Side-chain swaps in a nanobody modelled against a HicA family toxin

The target, a bacterial HicA family toxin from a type II toxin-antitoxin system, has the sequence: MDGTEFIWRVKRYARKTGQKCRYNPRHGKGSHGRLHLGDRLTTVPRKEIGKGLLAAMLKDLGIDKEEF

The starting binder is a nanobody (VHH) of 125 residues: DVQLVESGGGLVNPGGSLRLSCAASGRTVSSLVNGWFRQAPGKEREFVVAITRTGFTIDAVSLEGRFTISRDNAKNTVYLQINSLRPEDTAVYYCASSDADRIVLPEEPEDYKYWGQGTLVTVSS

Predicted starting complex, target first:
């Protein structure tokens, strides 16, 4: 999945779990932005996210992989 | 290089359903992020629903799941299914698309590069 889809999936997860979700972009296209879920955050690349990076990003946000 | 043409708007009764079409040319709809927006008289353009290249969808929470986006790749067309229509759904509905790396947030119209002309949906009161 790419960064856009990751952001959109986290927004859906936040709606289901009653958490606040906010995305803070960095300058320019292709830059990494920060995605906040409640009190947690992760950095989101704009390009394709590999399986290992995805697992780390979900752990950062405290997301249950089976419910994502 | 992408053209979008909406159709299917019209006058409908409350509680009814309507399916809007957005015919695309220039690029395949599956290579783009596609979205629907609407603008009621005197209001700002409002996000309705969007779909990613892989088929993941997200909608506006305030619309209570009454709006569904889909695609037909063979016809190169994006659809908006509107159910349980209410008078407050009266608006011009716009189809929009962009490359995925341009779009950060689904609800931000500035992130969408390509726009259709709009199709009017009127729900009688």
């Amino acid at each position: 999945m790419d960064g856009t889809e990751f952001i959109w999936r986290v927004k859906r997860y936040a709606r289901k779990t009653g958490q606040k979700c906010r995305y803070n972009p960095r300058h320019g296209k292709g830059s990494h932005g920060r995605l906040h879920l409640g009190d947690r955050l992760t950095t989101v690349p704009r390009k394709e996210i590999g399986k290992g990076l995805l697992a780390a990003m979900l752990k950062d946000l405290g997301i249950d992989k089976e419910e994502f | 290089d992408v053209q979008l043409v909406e159709s299917g708007g019209g006058l409908v009764n409350p509680g009814g359903s309507l399916r809007l079409s957005c015919a695309a040319s220039g690029r395949t709809v599956s290579s783009l992020v596609n979205g629907w927006f609407r603008q009621a008289p005197g209001k700002e353009r409002e996000f309705v629903v969007a779909i990613t290249r892989t088929g993941f969808t997200i909608d506006a929470v305030s619309l209570e799941g009454r709006f569904t986006i889909s695609r037909d790749n063979a016809k190169n067309t994006v659809y908006l299914q509107i159910n349980s229509l209410r008078p407050e759904d009266t608006a011009v509905y716009y189809c929009a698309s962009s490359d995925a790396d341009r779009i950060v947030l689904p609800e931000e119209p500035e992130d969408y590069k390509y726009w259709g002309q709009g199709t009017l949906v009127t729900v009688s009161s």

Residues are numbered sequentially along each chain, not by an antibody scheme. Every structure and outcome here is a prediction, and none rests on a binding measurement.

The site comprises a helical stretch of the target from Gly3 to Arg15, the strand residues Tyr23, Pro25 and Val44, and loop residues including Asp2, Lys29 to His32 and Arg46. In the starting model, side chains from all three binder CDRs gather around target Trp8. CDR2 also reaches the target's Asp2, Glu5 and Arg15, while CDR3 meets its Thr4, Lys11, Tyr23 and Arg46.

1. K113D replaces a CDR3 lysine that has no steady contact with the target. Predicted binding is much stronger, and the variant becomes the best design so far. Asp113 makes no steady contact either, but CDR3 settles differently: Arg102 takes over from Ala100 and Ile103 in backbone hydrogen bonding to target Thr4, Ile103 packs against target Gly3 and Ile7, and Val104 leaves target Tyr23. The charge reversal may suit a site rich in lysine and arginine, or may act through the shape of the loop.

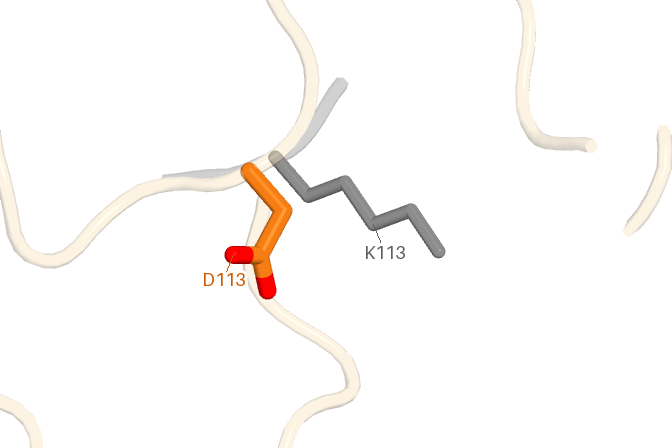
K113D, with no target residue near enough to draw; close-ups show the old side chain in gray, the new in orange and target residues in blue. Only one of the repeated predictions is pictured each time, with dashes for its possible hydrogen bonds; the text goes by what most predictions agree on, which may be fewer bonds.

2. E110A removes a CDR3 glutamate that also lacks a steady target contact. The swap is predicted to be severely damaging and is dropped. No reliable bound structure emerges, so contacts cannot explain the loss, though the glutamate may support the loop or supply useful negative charge.

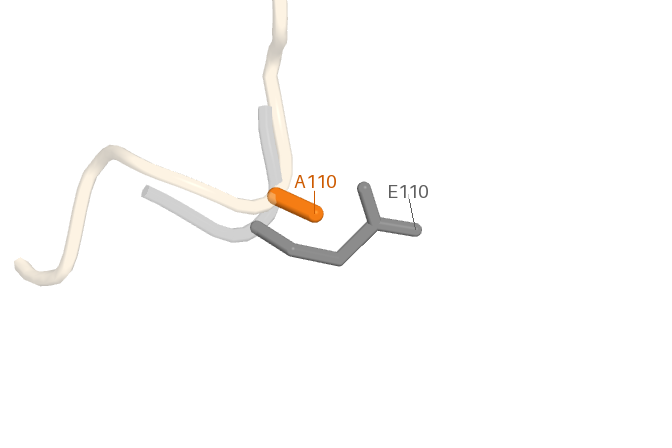
E110A, with no target residue within drawing range.

3. T54N/D111Y changes a CDR2 threonine hydrogen-bonded to target Glu5 and a CDR3 aspartate salt-bridged to target Lys29. The variant is far inferior by the score. The binder can no longer be placed with confidence, and this pair alone cannot show which swap is responsible.

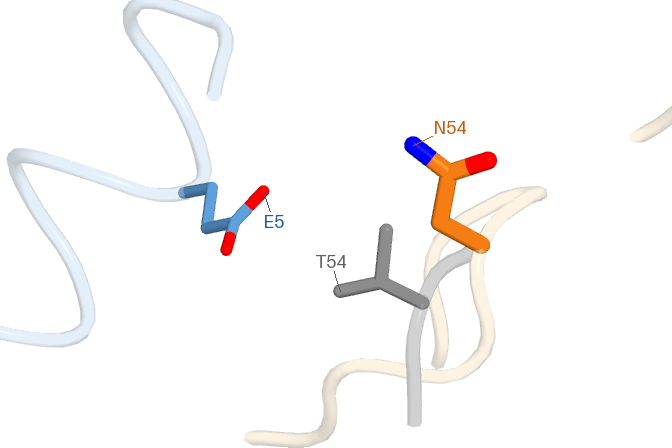
T54N beside target Glu5.

4. R53I/I58F alters two CDR2 residues: Arg53 forms a salt bridge with target Asp2, and Ile58 lies against target Trp8 and Lys11. Predicted binding is greatly reduced. Ile53 finds no steady partner, whereas Phe58 keeps the isoleucine's contacts and adds target Arg12 and Arg15. CDR3 slips back to its starting contacts with target Thr4 and Tyr23. The lost salt bridge is a plausible cause, but neither swap is isolated.

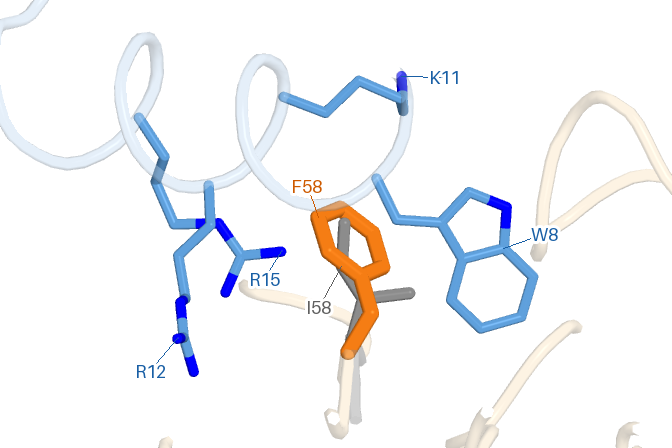
I58F among target Trp8, Lys11, Arg12 and Arg15.

5. T52S takes a methyl group from a CDR2 threonine that rests on target Glu5 and Trp8. The swap is predicted to be tolerated, with essentially no change, and is not kept. Ser52 stays against Trp8 and hydrogen-bonds to Glu5, but the bridge from binder Arg53 to target Asp2 disappears. Gain and loss may roughly cancel.

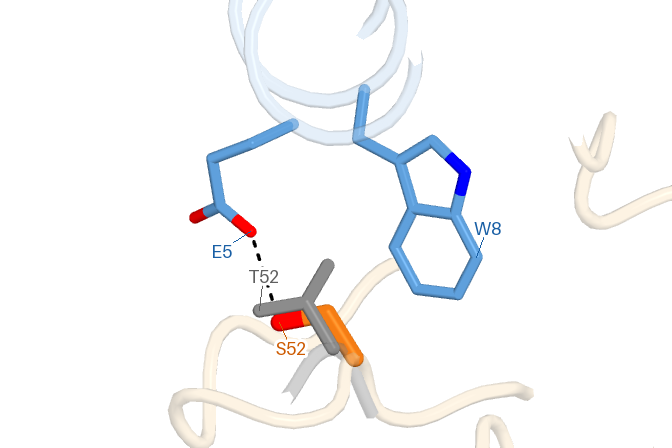
T52S with target Glu5 and Trp8.

6. E110A/D111Y removes both the binder's uncontacted Glu110 and its Asp111, the partner of target Lys29. The variant underperforms badly in silico. It yields no trustworthy complex, as was already true of E110A alone.

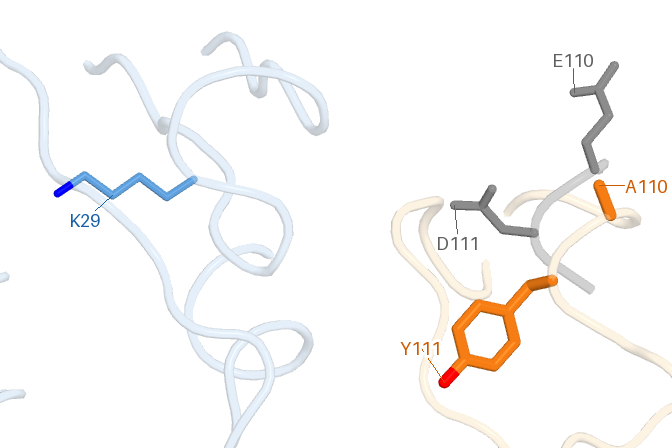
D111Y and E110A near target Lys29.

7. D111Y by itself exchanges the binder's salt bridge to target Lys29 for an uncharged aromatic side chain. Predicted binding is much weaker, again without a dependable bound structure. In this background the aspartate appears to help anchor CDR3, and its loss could be enough to account for variant 3.

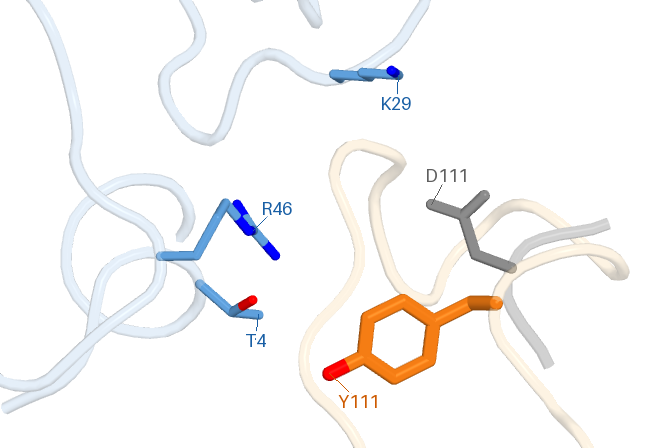
D111Y with target Thr4, Lys29 and Arg46.

8. T52S/R53I changes the binder threonine lying on target Glu5 and Trp8 and the arginine paired with target Asp2. The result is far inferior by the score, and the binder's position is unresolved. Because T52S alone is neutral, suspicion falls on R53I or the combination. Variant 5 loses the same salt bridge at no net cost, so the harm may involve more than that bond.

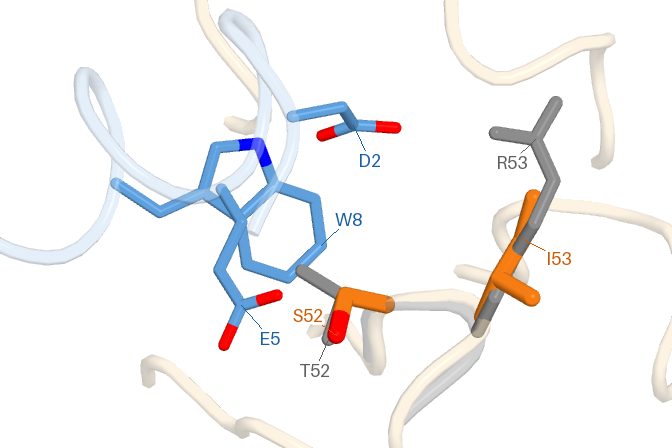
T52S and R53I with target Asp2, Glu5 and Trp8.

9. I58F/E110A enlarges the binder residue on target Trp8 and Lys11 and trims the uncontacted glutamate. Predicted binding is reduced, and the design of variant 1 remains the best so far. Phe58 again extends to target Arg12 and Arg15, Ala110 has no steady partner, and CDR3 reverts as in variant 4. The setback is milder than with E110A alone, which suggests that the phenylalanine partly compensates.

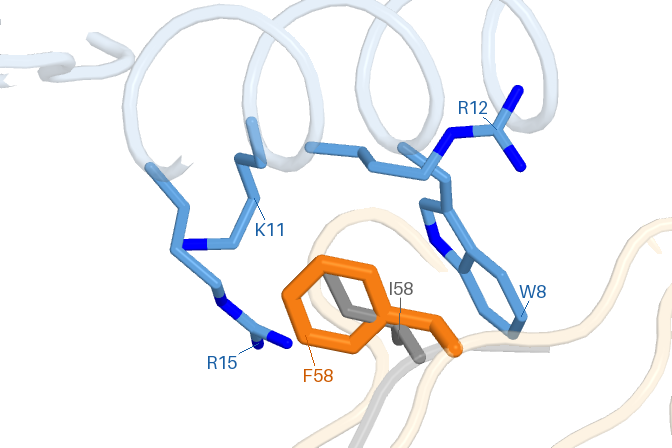
I58F facing target Trp8, Lys11, Arg12 and Arg15.

10. T52S/D111Y swaps the binder residues touching target Glu5 and Trp8 at one position and Lys29 at the other. This variant underperforms in silico. Ser52 retains only Trp8, and Tyr111 merely grazes target Pro25. The missing salt bridge probably matters, although the contacts do not reveal why the pair fares less badly than D111Y alone.

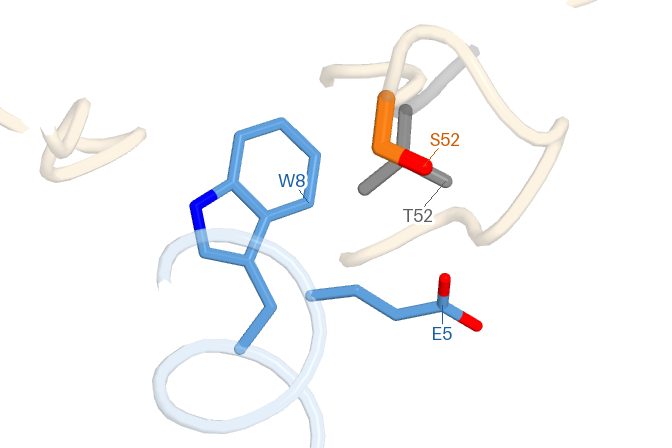
T52S next to target Glu5 and Trp8.

11. I58F/S98E changes the isoleucine on target Trp8 and Lys11 together with a CDR3 serine that has no steady target contact. Predicted binding is greatly improved, and both swaps join the best design so far. Phe58 spans target Trp8, Lys11, Arg12 and Arg15, whose ring and long side chains offer good surfaces for an aromatic group. Glu98 makes no steady contact, yet binder Arg102 and Ile103 now pack against target Gly30, and Ile103 forms a backbone-to-backbone hydrogen bond with it. Broader packing and added negative charge could both contribute, but neither swap is tested alone.

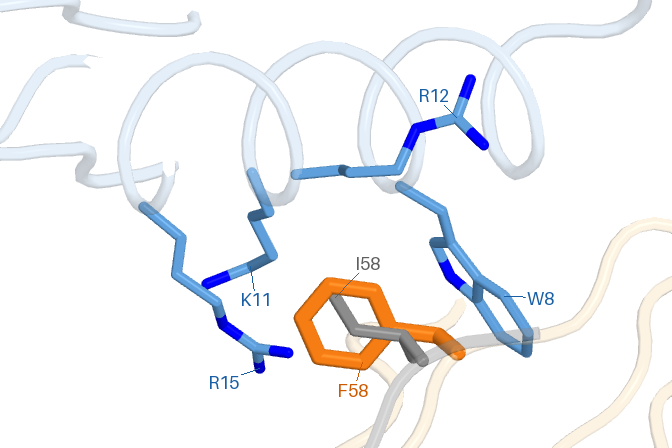
I58F against target Trp8, Lys11, Arg12 and Arg15.

12. E110Y/D111Y acts on a CDR3 in which Glu110 now has a backbone hydrogen bond to target Lys29, while Asp111 only brushes that lysine. The pair is predicted to be advantageous and is carried forward. Tyr110 preserves the backbone bond, and both rings pack against Lys29, probably along its hydrocarbon stem. The contrast with variant 7 may arise because Asp111 no longer has a salt bridge to lose, though the accompanying E110Y may also matter.

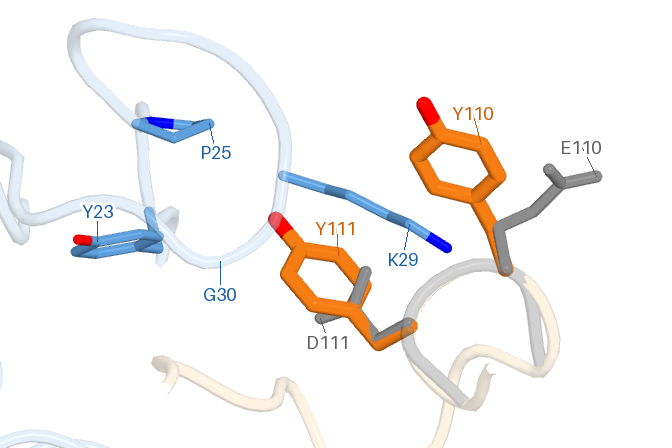
D111Y and E110Y with target Tyr23, Pro25, Lys29 and Gly30.

13. I103D/Y110E puts acids at two CDR3 positions. Ile103 nestles among target Gly3, Ile7, Tyr23, Gly30, Ser31 and Arg46, with its backbone bonded to Gly30, and Tyr110 holds target Lys29. Predicted binding is far weaker. Asp103 gains a salt bridge to target Arg46 and hydrogen bonds to Tyr23 and His27, but Glu110 has no steady contact and the whole binder shifts. Despite some new contacts elsewhere, binder Val33, Thr52 and Arg53 lose target Trp8, Glu5 and Asp2, respectively. A charge in a partly nonpolar pocket is a likely problem, alongside the loss of the tyrosine.

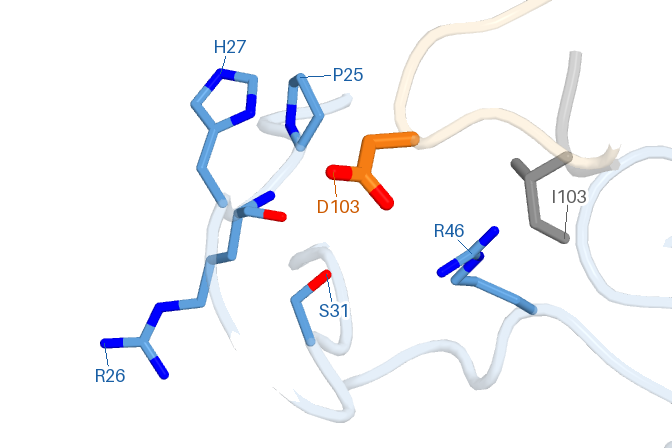
I103D with target Pro25, Arg26, His27, Ser31 and Arg46, the old binder laid onto the new pose.

14. I103H changes only the isoleucine in that pocket between the target's helix, Tyr23 and Gly30. The variant is inferior by the score. His103 keeps much of the packing and hydrogen-bonds to target Tyr23 and the backbones of Ser31 and Pro45, but gives up Gly30. Binder Arg102 loses its bond to the backbone of target Lys29 and approaches the like-charged Arg46. The new polar bonds apparently do not repay the loosened hold on the target's loop.

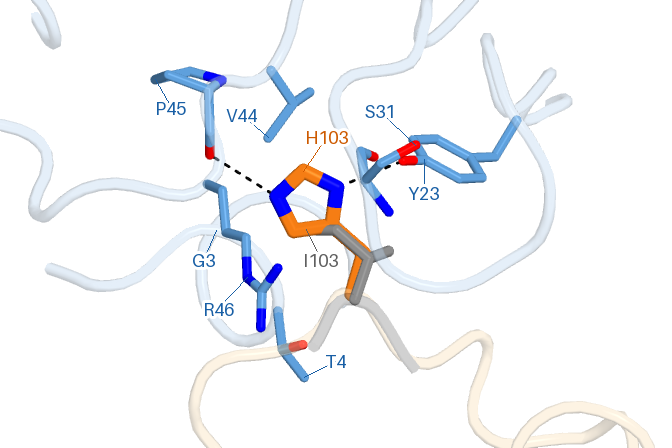
I103H among target Gly3, Thr4, Tyr23, Ser31, Val44, Pro45 and Arg46.

15. L105Y replaces a CDR3 leucine that leans on target Tyr23. Predicted binding is reduced. Tyr105 adds packing with target Ile7 and Lys11 and hydrogen bonds to Lys11 and the Cys21 backbone, but binder Ile103 loses target Gly3, Ile7 and Ser31. The larger ring seems to gain its contacts at this neighbor's expense.

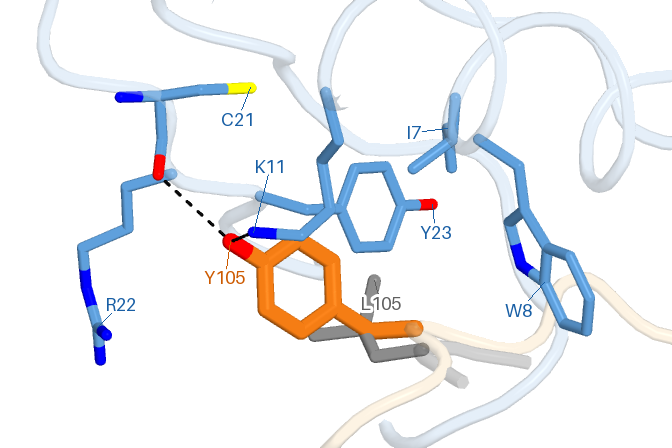
L105Y with target Ile7, Trp8, Lys11, Cys21, Arg22 and Tyr23.

16. V33F enlarges a CDR1 valine that sits against target Trp8. The swap is predicted to be highly damaging. Phe33 contacts target Thr4 instead, which suggests that the space beside the tryptophan is too small for a ring.

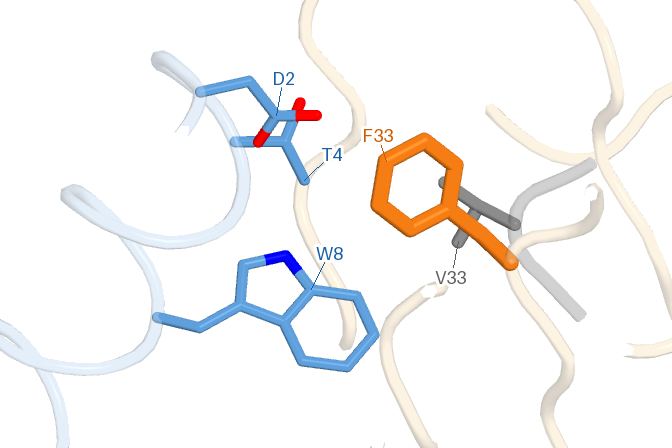
V33F near target Asp2, Thr4 and Trp8.

The best design overall is variant 12, which carries I58F/S98E/E110Y/D111Y/K113D. Its interface is modelled with confidence and now includes a salt bridge from binder Asp113 to target Lys29. Its predicted binding is much stronger than that of the starting design, and its sequence is: DVQLVESGGGLVNPGGSLRLSCAASGRTVSSLVNGWFRQAPGKEREFVVAITRTGFTFDAVSLEGRFTISRDNAKNTVYLQINSLRPEDTAVYYCASEDADRIVLPEEPYYYDYWGQGTLVTVSS

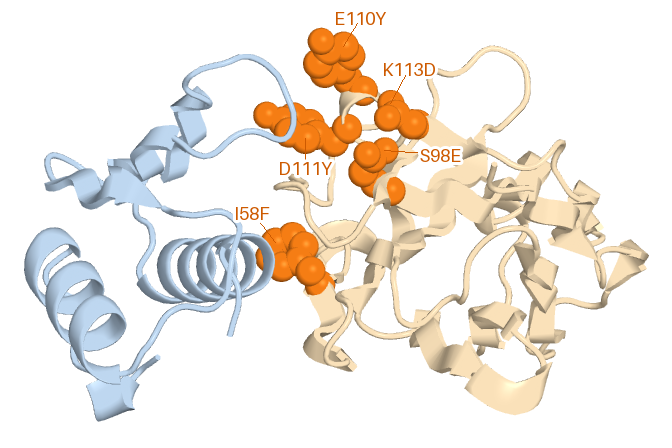
The final complex, with the target in pale blue, the binder in pale orange and side chains that differ from the start as orange spheres.

Against this target, the predictions favor close packing around Trp8, with a compact valine at binder position 33, threonine or serine at 52, and room for phenylalanine at 58 beside Phe56. Polar partners border this core: binder Arg53 for target Asp2, Thr54 for Glu5, Asp59 for Arg15 and Glu107 for Lys11, although the last two are never varied. In CDR3, the models prefer nonpolar Ile103 against the target's Ile7, Tyr23 and Gly30, with leucine beside it at 105. Acids at 113 and 98 and tyrosines at 110 and 111 accompany the best predicted hold on the target's Lys29 loop, but only Asp113 is shown to help on its own.

The predictions argue against rings at binder positions 33 and 105, polar replacements at 103, isoleucine at 53, alanine at 110, and removing Asp111 while it still bridges to target Lys29. Extra contacts from one side chain are not favored when they disturb the seating of CDR3.